# Nanobody design against a bacterial helix-turn-helix protein

The target is a bacterial helix-turn-helix domain-containing protein: MAHQETGAERLLTEAEVADRLSVKRQTLQAWRARGHGPGFIKVGAAVRYSSAAVAAWLATRTVTPRVGRGGVAL

The starting nanobody, numbered sequentially along its chain, is: QVQLVESGGGLVQAGGSLRLSCAASGFTFSTSDFHWYRQAPGKEREWVAAIFAAGGRTHYADSVKGRFTISRDNAKNTVYLQMNSLKPEDTAVYYCNVVVIISEEYYRTYWGQGTQVTVSS

Predicted structure:
């Protein structure tokens, strides 16, 4: 998509990210304190996430299935 | 006007190193998150690495972890991707991407035009 400017996209709240990842908000808070989890943005006092940040973090959690001899990945 | 200009690509032998740069202008650099993506011929674009303004956190795709390092220099408004131990599989056009905060509720993303990296065996 070279040369295309994307339109404005909505920032995700902590609650929305927690729901998407099936974790509690407290889990996201603990991850941020430990340097783990999706990248986040501070807007004033609020914590926000871009969809890109959540997707990037999820990509680090993707495990490539091990393919045995003659086997087929699921 | 937002501009991202990638540079530093080229041809390198397997095992070699390259450092890519993404020079940025037209927005507040220090509060923006940056990503590198790459796209090999005939494949979908693949996320590679991210560096976030808050906390200076970085994330890497499993395929590059331990070999690539993303960094930023707020004084020069530039993001870098140090690529070590390059493999032919790393051959792709590399794109800089920025997430720019517009308000408490919205952001935009912008893409550079890309820089070619070719790793020969």
């Amino acid at each position: 998509m070279a040369h295309q400017e994307t339109g404005a996209e909505r920032l995700l709240t902590e609650a929305e990210v927690a729901d998407r990842l099936s974790v509690k908000r407290q889990t996201l808070q603990a991850w941020r304190a430990r340097g783990h989890g999706p990248g986040f943005i501070k807007v004033g006092a609020a914590v926000r996430y871009s969809s890109a940040a959540v997707a990037a973090w999820l990509a680090t959690r993707t495990v490539t299935p091990r393919v045995g001899r003659g086997g087929v990945a699921l | 006007q937002v501009q991202l200009v990638e540079s530093g690509g080229g041809l390198v032998q397997a095992g070699g190193s390259l450092r890519l740069s993404c020079a940025a202008s037209g927005f507040t650099f220090s509060t923006s998150d940056f990503h590198w993506y790459r796209q090999a011929p005939g494949k979908e674009r693949e996320w590679v690495a991210a560096i976030f303004a808050a906390g200076g956190r970085t994330h890497y795709a499993d395929s590059v972890k331990g070999r690539f390092t993303i960094s930023r220099d707020n004084a020069k408004n530039t993001v870098y991707l140090q690529m070590n131990s390059l493999k032919p599989e790393d051959t792709a056009v590399y794109y800089c991407n920025v997430v720019v905060i517009i308000s408490e509720e919205y952001y935009r993303t912008y893409w550079g035009q890309g820089t070619q990296v070719t790793v020969s065996s």

All structures and outcomes here are computed predictions, plausible but untested by experiment.

## Trial 1: T109→Y

Problem: Binder T109, in CDR3, grazes target T6 and E9. Where is the T109→Y variant predicted to land relative to the baseline, the best design so far?

Solution: Below it. The model cannot place this variant reliably, perhaps because the ring needs too much room.

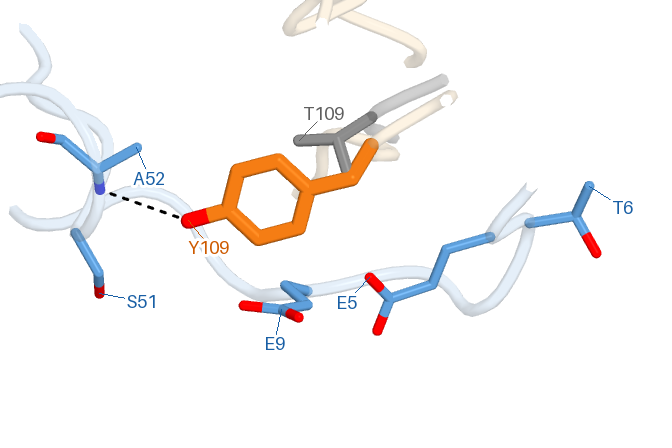
T109→Y near target T6 and E9, with the old side chain gray, the new one orange and target residues blue. Only one of the repeated predictions is pictured each time, with dashes for its possible hydrogen bonds; a bond that most other predictions lack is treated as absent in the text.

## Trial 2: I101→P and Y106→W

Problem: In CDR3, I101 touches target L11 and I41, while Y106 lies against target A8, E9 and R10. Identify the impact of I101→P and Y106→W on predicted binding strength.

Solution: Predicted binding strengthens, and both changes enter the baseline. P101 keeps only I41, W106 retains tyrosine's partners, and binder R57 leaves target F40. Proline may stiffen the loop and tryptophan may cover more surface, but neither can be credited alone.

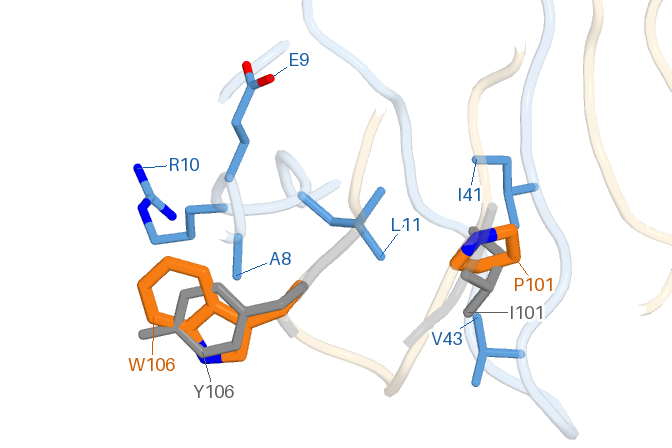
I101→P and Y106→W with target A8, E9, R10, L11 and I41.

## Trial 3: Y110→F

Problem: CDR3's Y110 rests against target E5. Would one expect Y110→F to bind less well than the baseline?

Solution: No, comparable binding is expected, and the baseline stands. Phenylalanine keeps the contact, suggesting that the hydroxyl is dispensable.

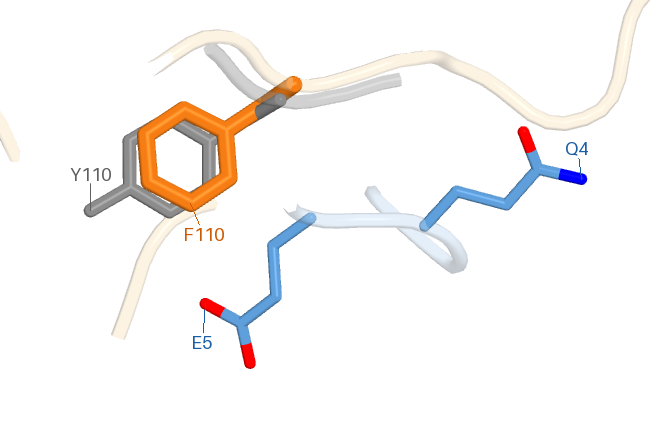
Y110→F beside target Q4 and E5.

## Trial 4: R108→D

Problem: CDR3's R108 touches target A8 and forms a salt bridge with target E5. Is R108→D a predicted upgrade?

Solution: No, it is a sideways move and is not kept. D108 hydrogen-bonds to target Q4, while binder W111 meets and hydrogen-bonds to E5. These contacts may offset the lost bridge.

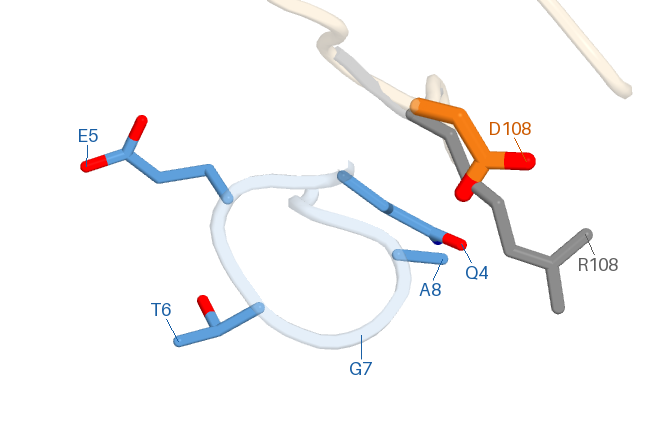
R108→D near target Q4, E5 and A8.

## Trial 5: Y107→H

Problem: CDR3's Y107 nestles among target E9, R10, L11 and S50. It pairs backbones with E9 and also hydrogen-bonds to that residue and the target S51 backbone. Where does Y107→H land in the predictions?

Solution: Far below the baseline. H107 keeps the backbone pairing and touches E9 and L11, but loses the rest, probably because it lacks tyrosine's reach and hydroxyl. New contacts from binder W111 and Q113 to target Q4 and A2 do not compensate.

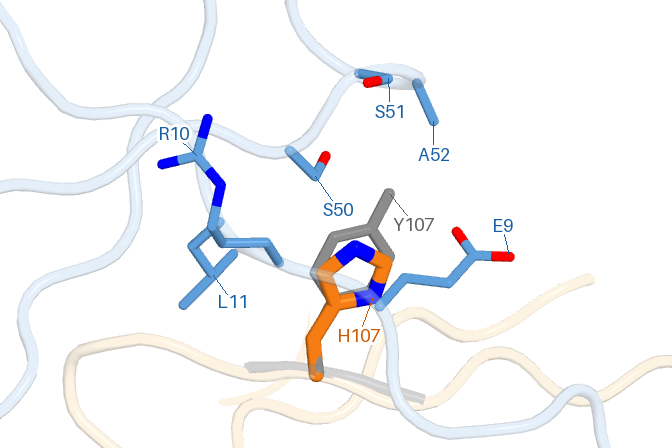
Y107→H among target E9, R10, L11, S50 and S51.

## Trial 6: W106→Q

Problem: Binder W106 covers target A8, E9 and R10. How does W106→Q affect predicted binding strength?

Solution: It falls sharply, and no dependable complex emerges. This stretch seems to favor a broad ring, which tyrosine and tryptophan supply and glutamine lacks.

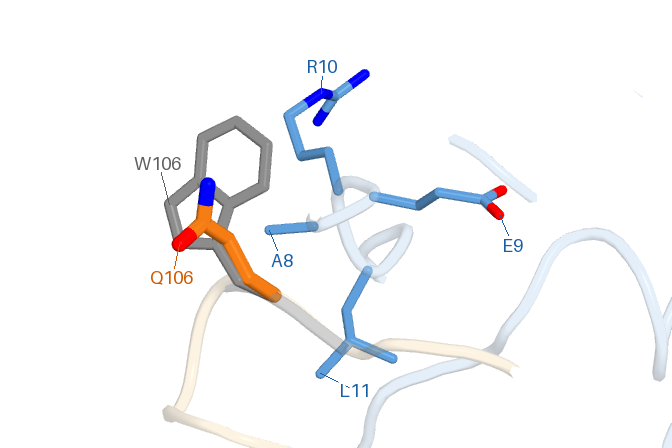
W106→Q beside target A8, E9, R10 and L11.

## Trial 7: S103→F

Problem: CDR3's S103 only brushes target L11 and V43. Is S103→F expected to bind less well than the baseline?

Solution: Yes, much weaker binding is predicted, and the binder's placement becomes uncertain. Serine's faint contacts do not explain this; a bulky ring may disturb the loop's shape.

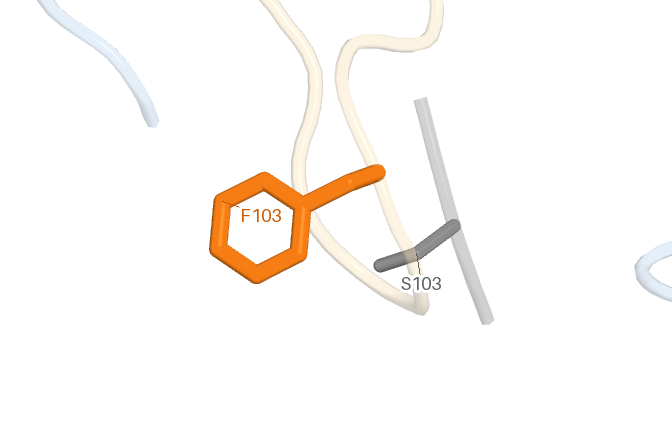
S103→F, with no target residue close enough to be drawn.

## Trial 8: E104→W

Problem: CDR3's E104 touches target V43 and A46, and its backbone hydrogen-bonds to target R48. Is E104→W an upgrade for predicted binding?

Solution: No, it is a downgrade. W104 leans on V43 and R48 but loses A46 and the hydrogen bond. Its bulk may push the backbone out of position.

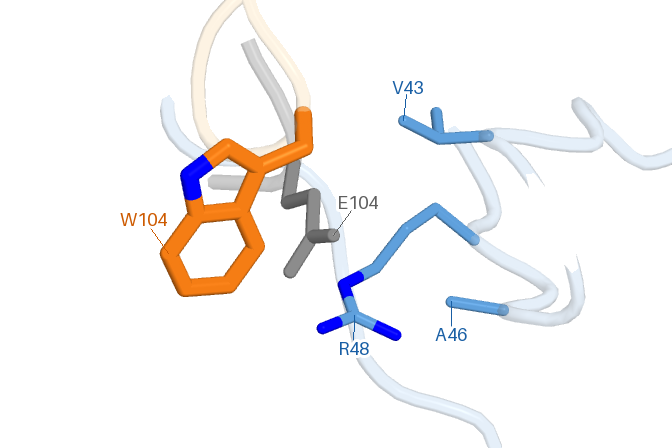
E104→W with target V43, A46 and R48.

## Trial 9: E104→T

Problem: Binder E104 again starts against target V43, A46 and R48. Where is E104→T predicted to land?

Solution: On par with the baseline, which stays. T104 loses A46 but keeps V43 and the backbone bond to R48, while binder R57 regains target F40. Together with the tryptophan result, this suggests that the backbone bond matters more than the charge.

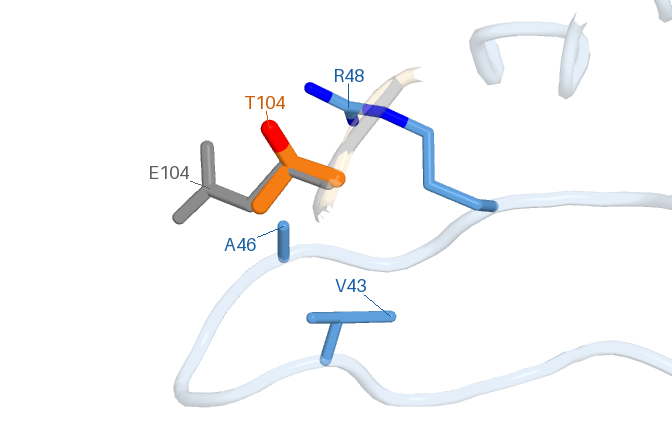
E104→T with target V43, A46 and R48.

## Trial 10: H35→I and W106→M

Problem: CDR1's H35 touches target A52, and binder W106 covers target A8 through R10. Identify the joint impact of H35→I and W106→M on predicted binding.

Solution: Predicted binding weakens greatly, with no trustworthy pose. Losing the ring at 106 would fit the glutamine result, but either change could be responsible.

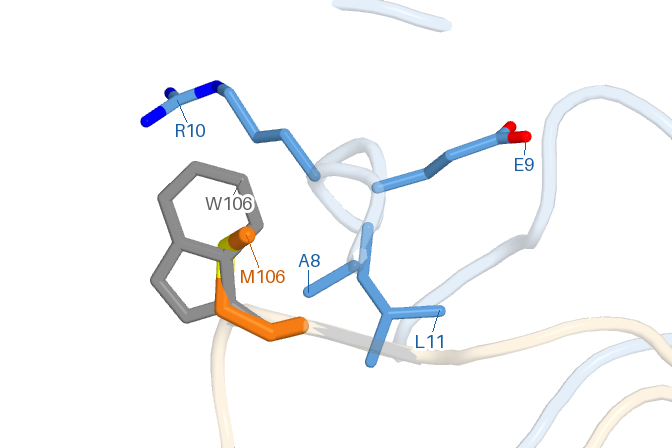
W106→M beside target A8, E9, R10 and L11.

## Trial 11: T109→N

Problem: In the current baseline, binder T109 hydrogen-bonds to target T6, including through its backbone. Would one expect T109→N to bind less well?

Solution: Yes, weaker binding is predicted. N109 trades T6 for a hydrogen bond to target E9. Since tyrosine also fares worse, compact threonine may best hold this segment beside T6.

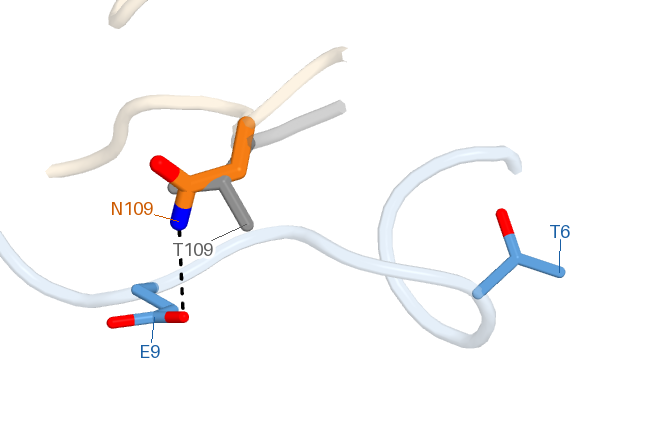
T109→N near target T6 and E9.

## Trial 12: E105→I

Problem: CDR3's E105 pairs its backbone with that of target L11. Is E105→I a predicted upgrade?

Solution: No, it is a downgrade. I105 keeps the pairing and adds contact with target R10, so the contacts do not explain the drop. An acidic side chain may simply suit that arginine's surroundings better.

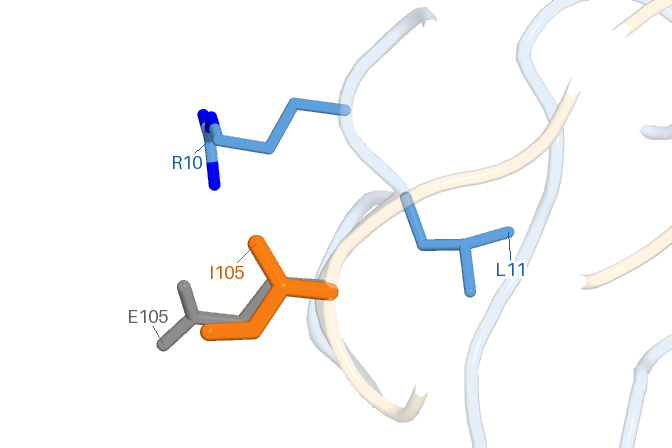
E105→I beside target R10 and L11.

## Trial 13: R57→A

Problem: CDR2's R57 touches target G35 and hydrogen-bonds to the backbone of target H36, G37 and P38. Where does R57→A land in the predictions?

Solution: Level with the baseline, so it is not kept. A57 makes no lasting target contact, which suggests that arginine's bonds bring little net benefit.

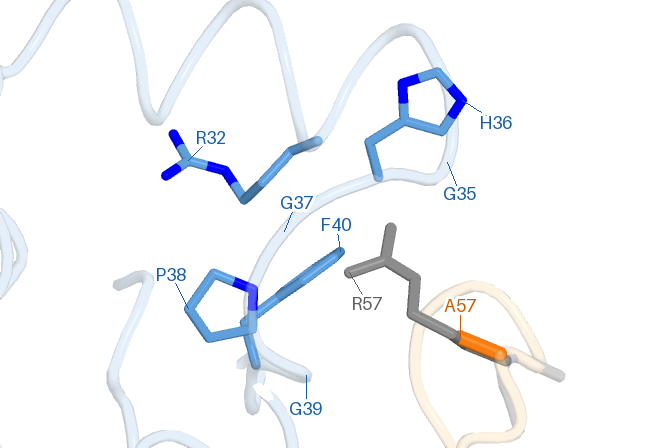
R57→A near target G35, H36, G37 and P38.

## Trial 14: R57→Q

Problem: Binder R57 still lies along the target's G35 to P38 loop. Identify the impact of R57→Q on predicted binding strength.

Solution: It increases, and Q57 joins the baseline. Glutamine keeps the G35 contact, and binder W111 meets and hydrogen-bonds to target E5. Glutamine may preserve a contact that alanine lacks while avoiding the cost of confining a charged arginine.

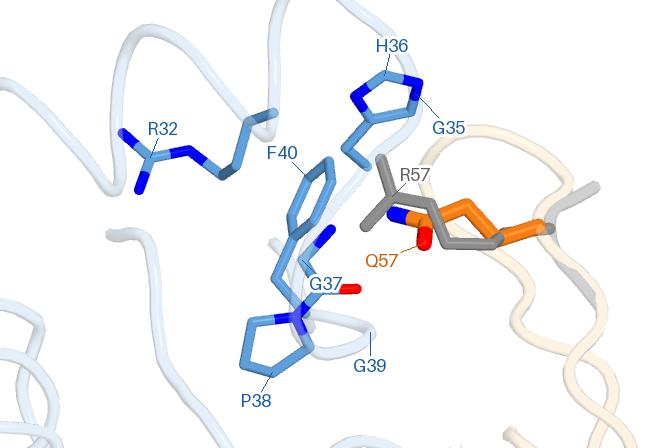
R57→Q near target G35, H36, G37 and P38.

## Trial 15: W106→V and Y107→I

Problem: Binder W106 and Y107 together cover target A8 through L11, with Y107 also reaching target S50 and S51. Is a variant with W106→V and Y107→I expected to bind less well than the baseline?

Solution: Yes, far weaker binding is predicted, and the model finds no convincing arrangement. The effects cannot be separated, but earlier single changes suggest that hydrophobic side chains need these rings' size and shape here.

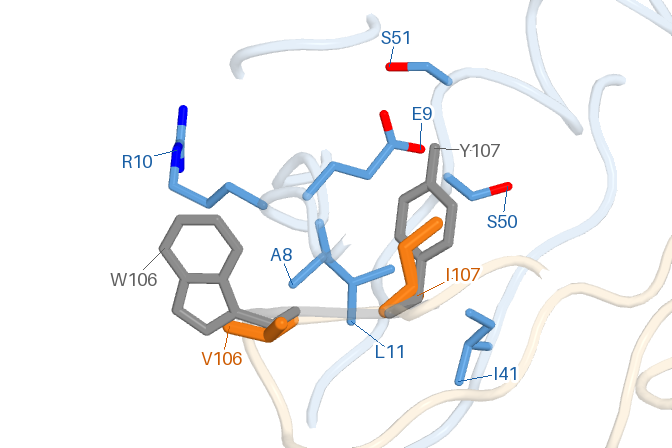
W106→V and Y107→I with target A8 through L11, S50 and S51.

## Trial 16: F52→V and G55→Y

Problem: In CDR2, F52 rests on target G39 and A53, while G55 skims target F40. Are F52→V and G55→Y together a predicted upgrade?

Solution: No, they are a large downgrade, leaving the pose unresolved. Valine may leave a gap, tyrosine may strain a turn suited to glycine, or both.

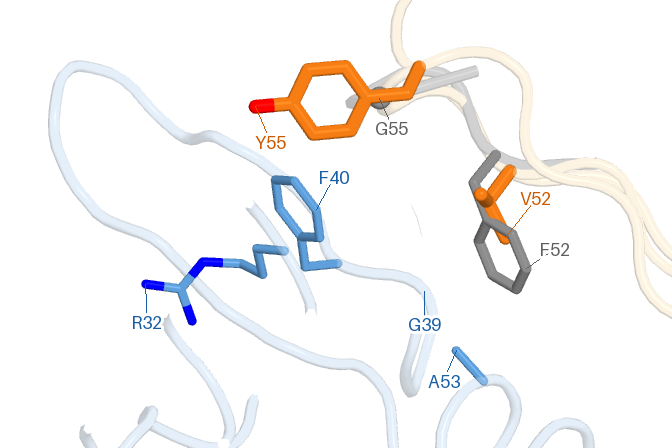
F52→V and G55→Y near target G39, F40 and A53.

## Trial 17: A54→S and P101→I

Problem: CDR2's A54 touches target F40, and binder P101 touches target I41. Where is a variant with A54→S and P101→I predicted to land?

Solution: Far below the baseline. S54 adds a hydrogen bond to the F40 backbone, I101 regains target L11, and binder Q57 bonds to the target G37 backbone, while binder W111 loses its bond to target E5. These mostly added contacts do not explain the fall, and neither change is isolated.

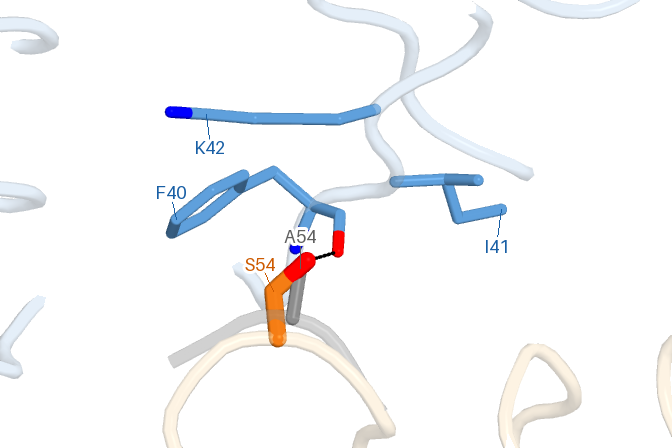
A54→S beside target F40, I41 and K42.

## Trial 18: H59→V

Problem: CDR2's H59 touches target T60 and hydrogen-bonds to the target G37 backbone. What does H59→V do to predicted binding strength?

Solution: It drops steeply. V59 has no persistent target contact, probably because it is too short and its side chain cannot hydrogen-bond.

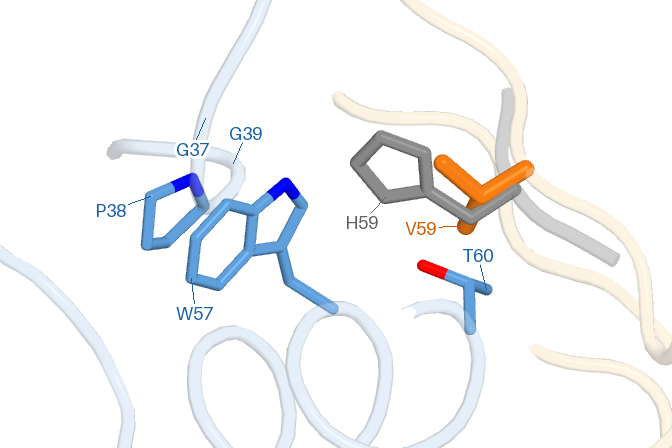
H59→V near target G37, P38, W57 and T60.

## Trial 19: D33→E

Problem: CDR1's D33 makes only glancing contact with target F40 and I41. Would one expect D33→E to bind less well than the baseline?

Solution: No, better binding is expected, and the change is kept. E33 hydrogen-bonds to target S50, probably thanks to its extra methylene. Binder V99 also meets S50, and binder Q57 bonds to the target G37 backbone.

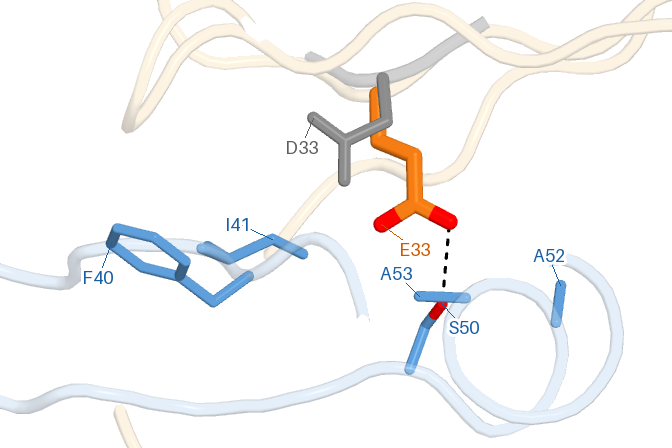
D33→E near target F40, I41 and S50.

## The resulting design

The best design carries D33→E, R57→Q, I101→P and Y106→W. It is predicted to bind far better than the start, with a confidently modelled interface.

Its sequence is: QVQLVESGGGLVQAGGSLRLSCAASGFTFSTSEFHWYRQAPGKEREWVAAIFAAGGQTHYADSVKGRFTISRDNAKNTVYLQMNSLKPEDTAVYYCNVVVPISEEWYRTYWGQGTQVTVSS

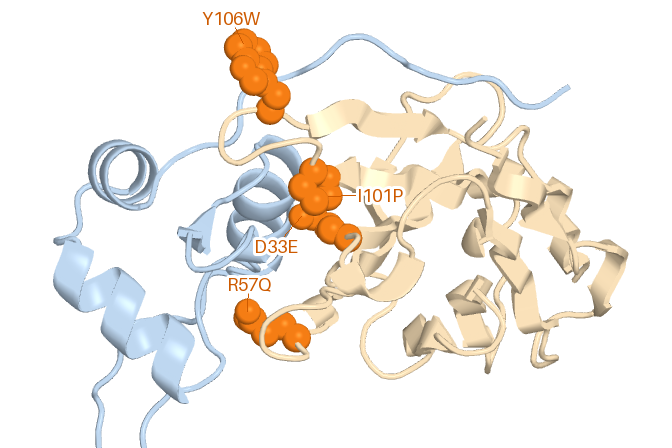
The whole final complex, with the target pale blue, the binder pale orange and changed side chains as orange spheres.

## What the target wants from a binder

The predictions favor aromatic CDR3 side chains against target A8 through L11: a broad ring at binder 106 and tyrosine at 107, reaching target S50 and S51. Backbone hydrogen bonds from binder 104, 105 and 107 to target R48, L11 and E9 appear to anchor this loop. Glutamate is preferred to isoleucine at 105, and threonine suits 109. P101 is favored in combination with W106, while 108 and 110 tolerate the alternatives tried.

Elsewhere, the predictions favor glutamate at binder 33 to reach target S50, with glutamine at 57 and histidine at 59 along the target's G35 to P38 loop. Binder H35, W47, F52 and A54 complete the modelled interface, though none is tested alone.

The predictions argue against bulky rings at binder 103, 104 or 109, against shrinking 59, 106 or 107, and against assuming that extra contacts mean tighter predicted binding.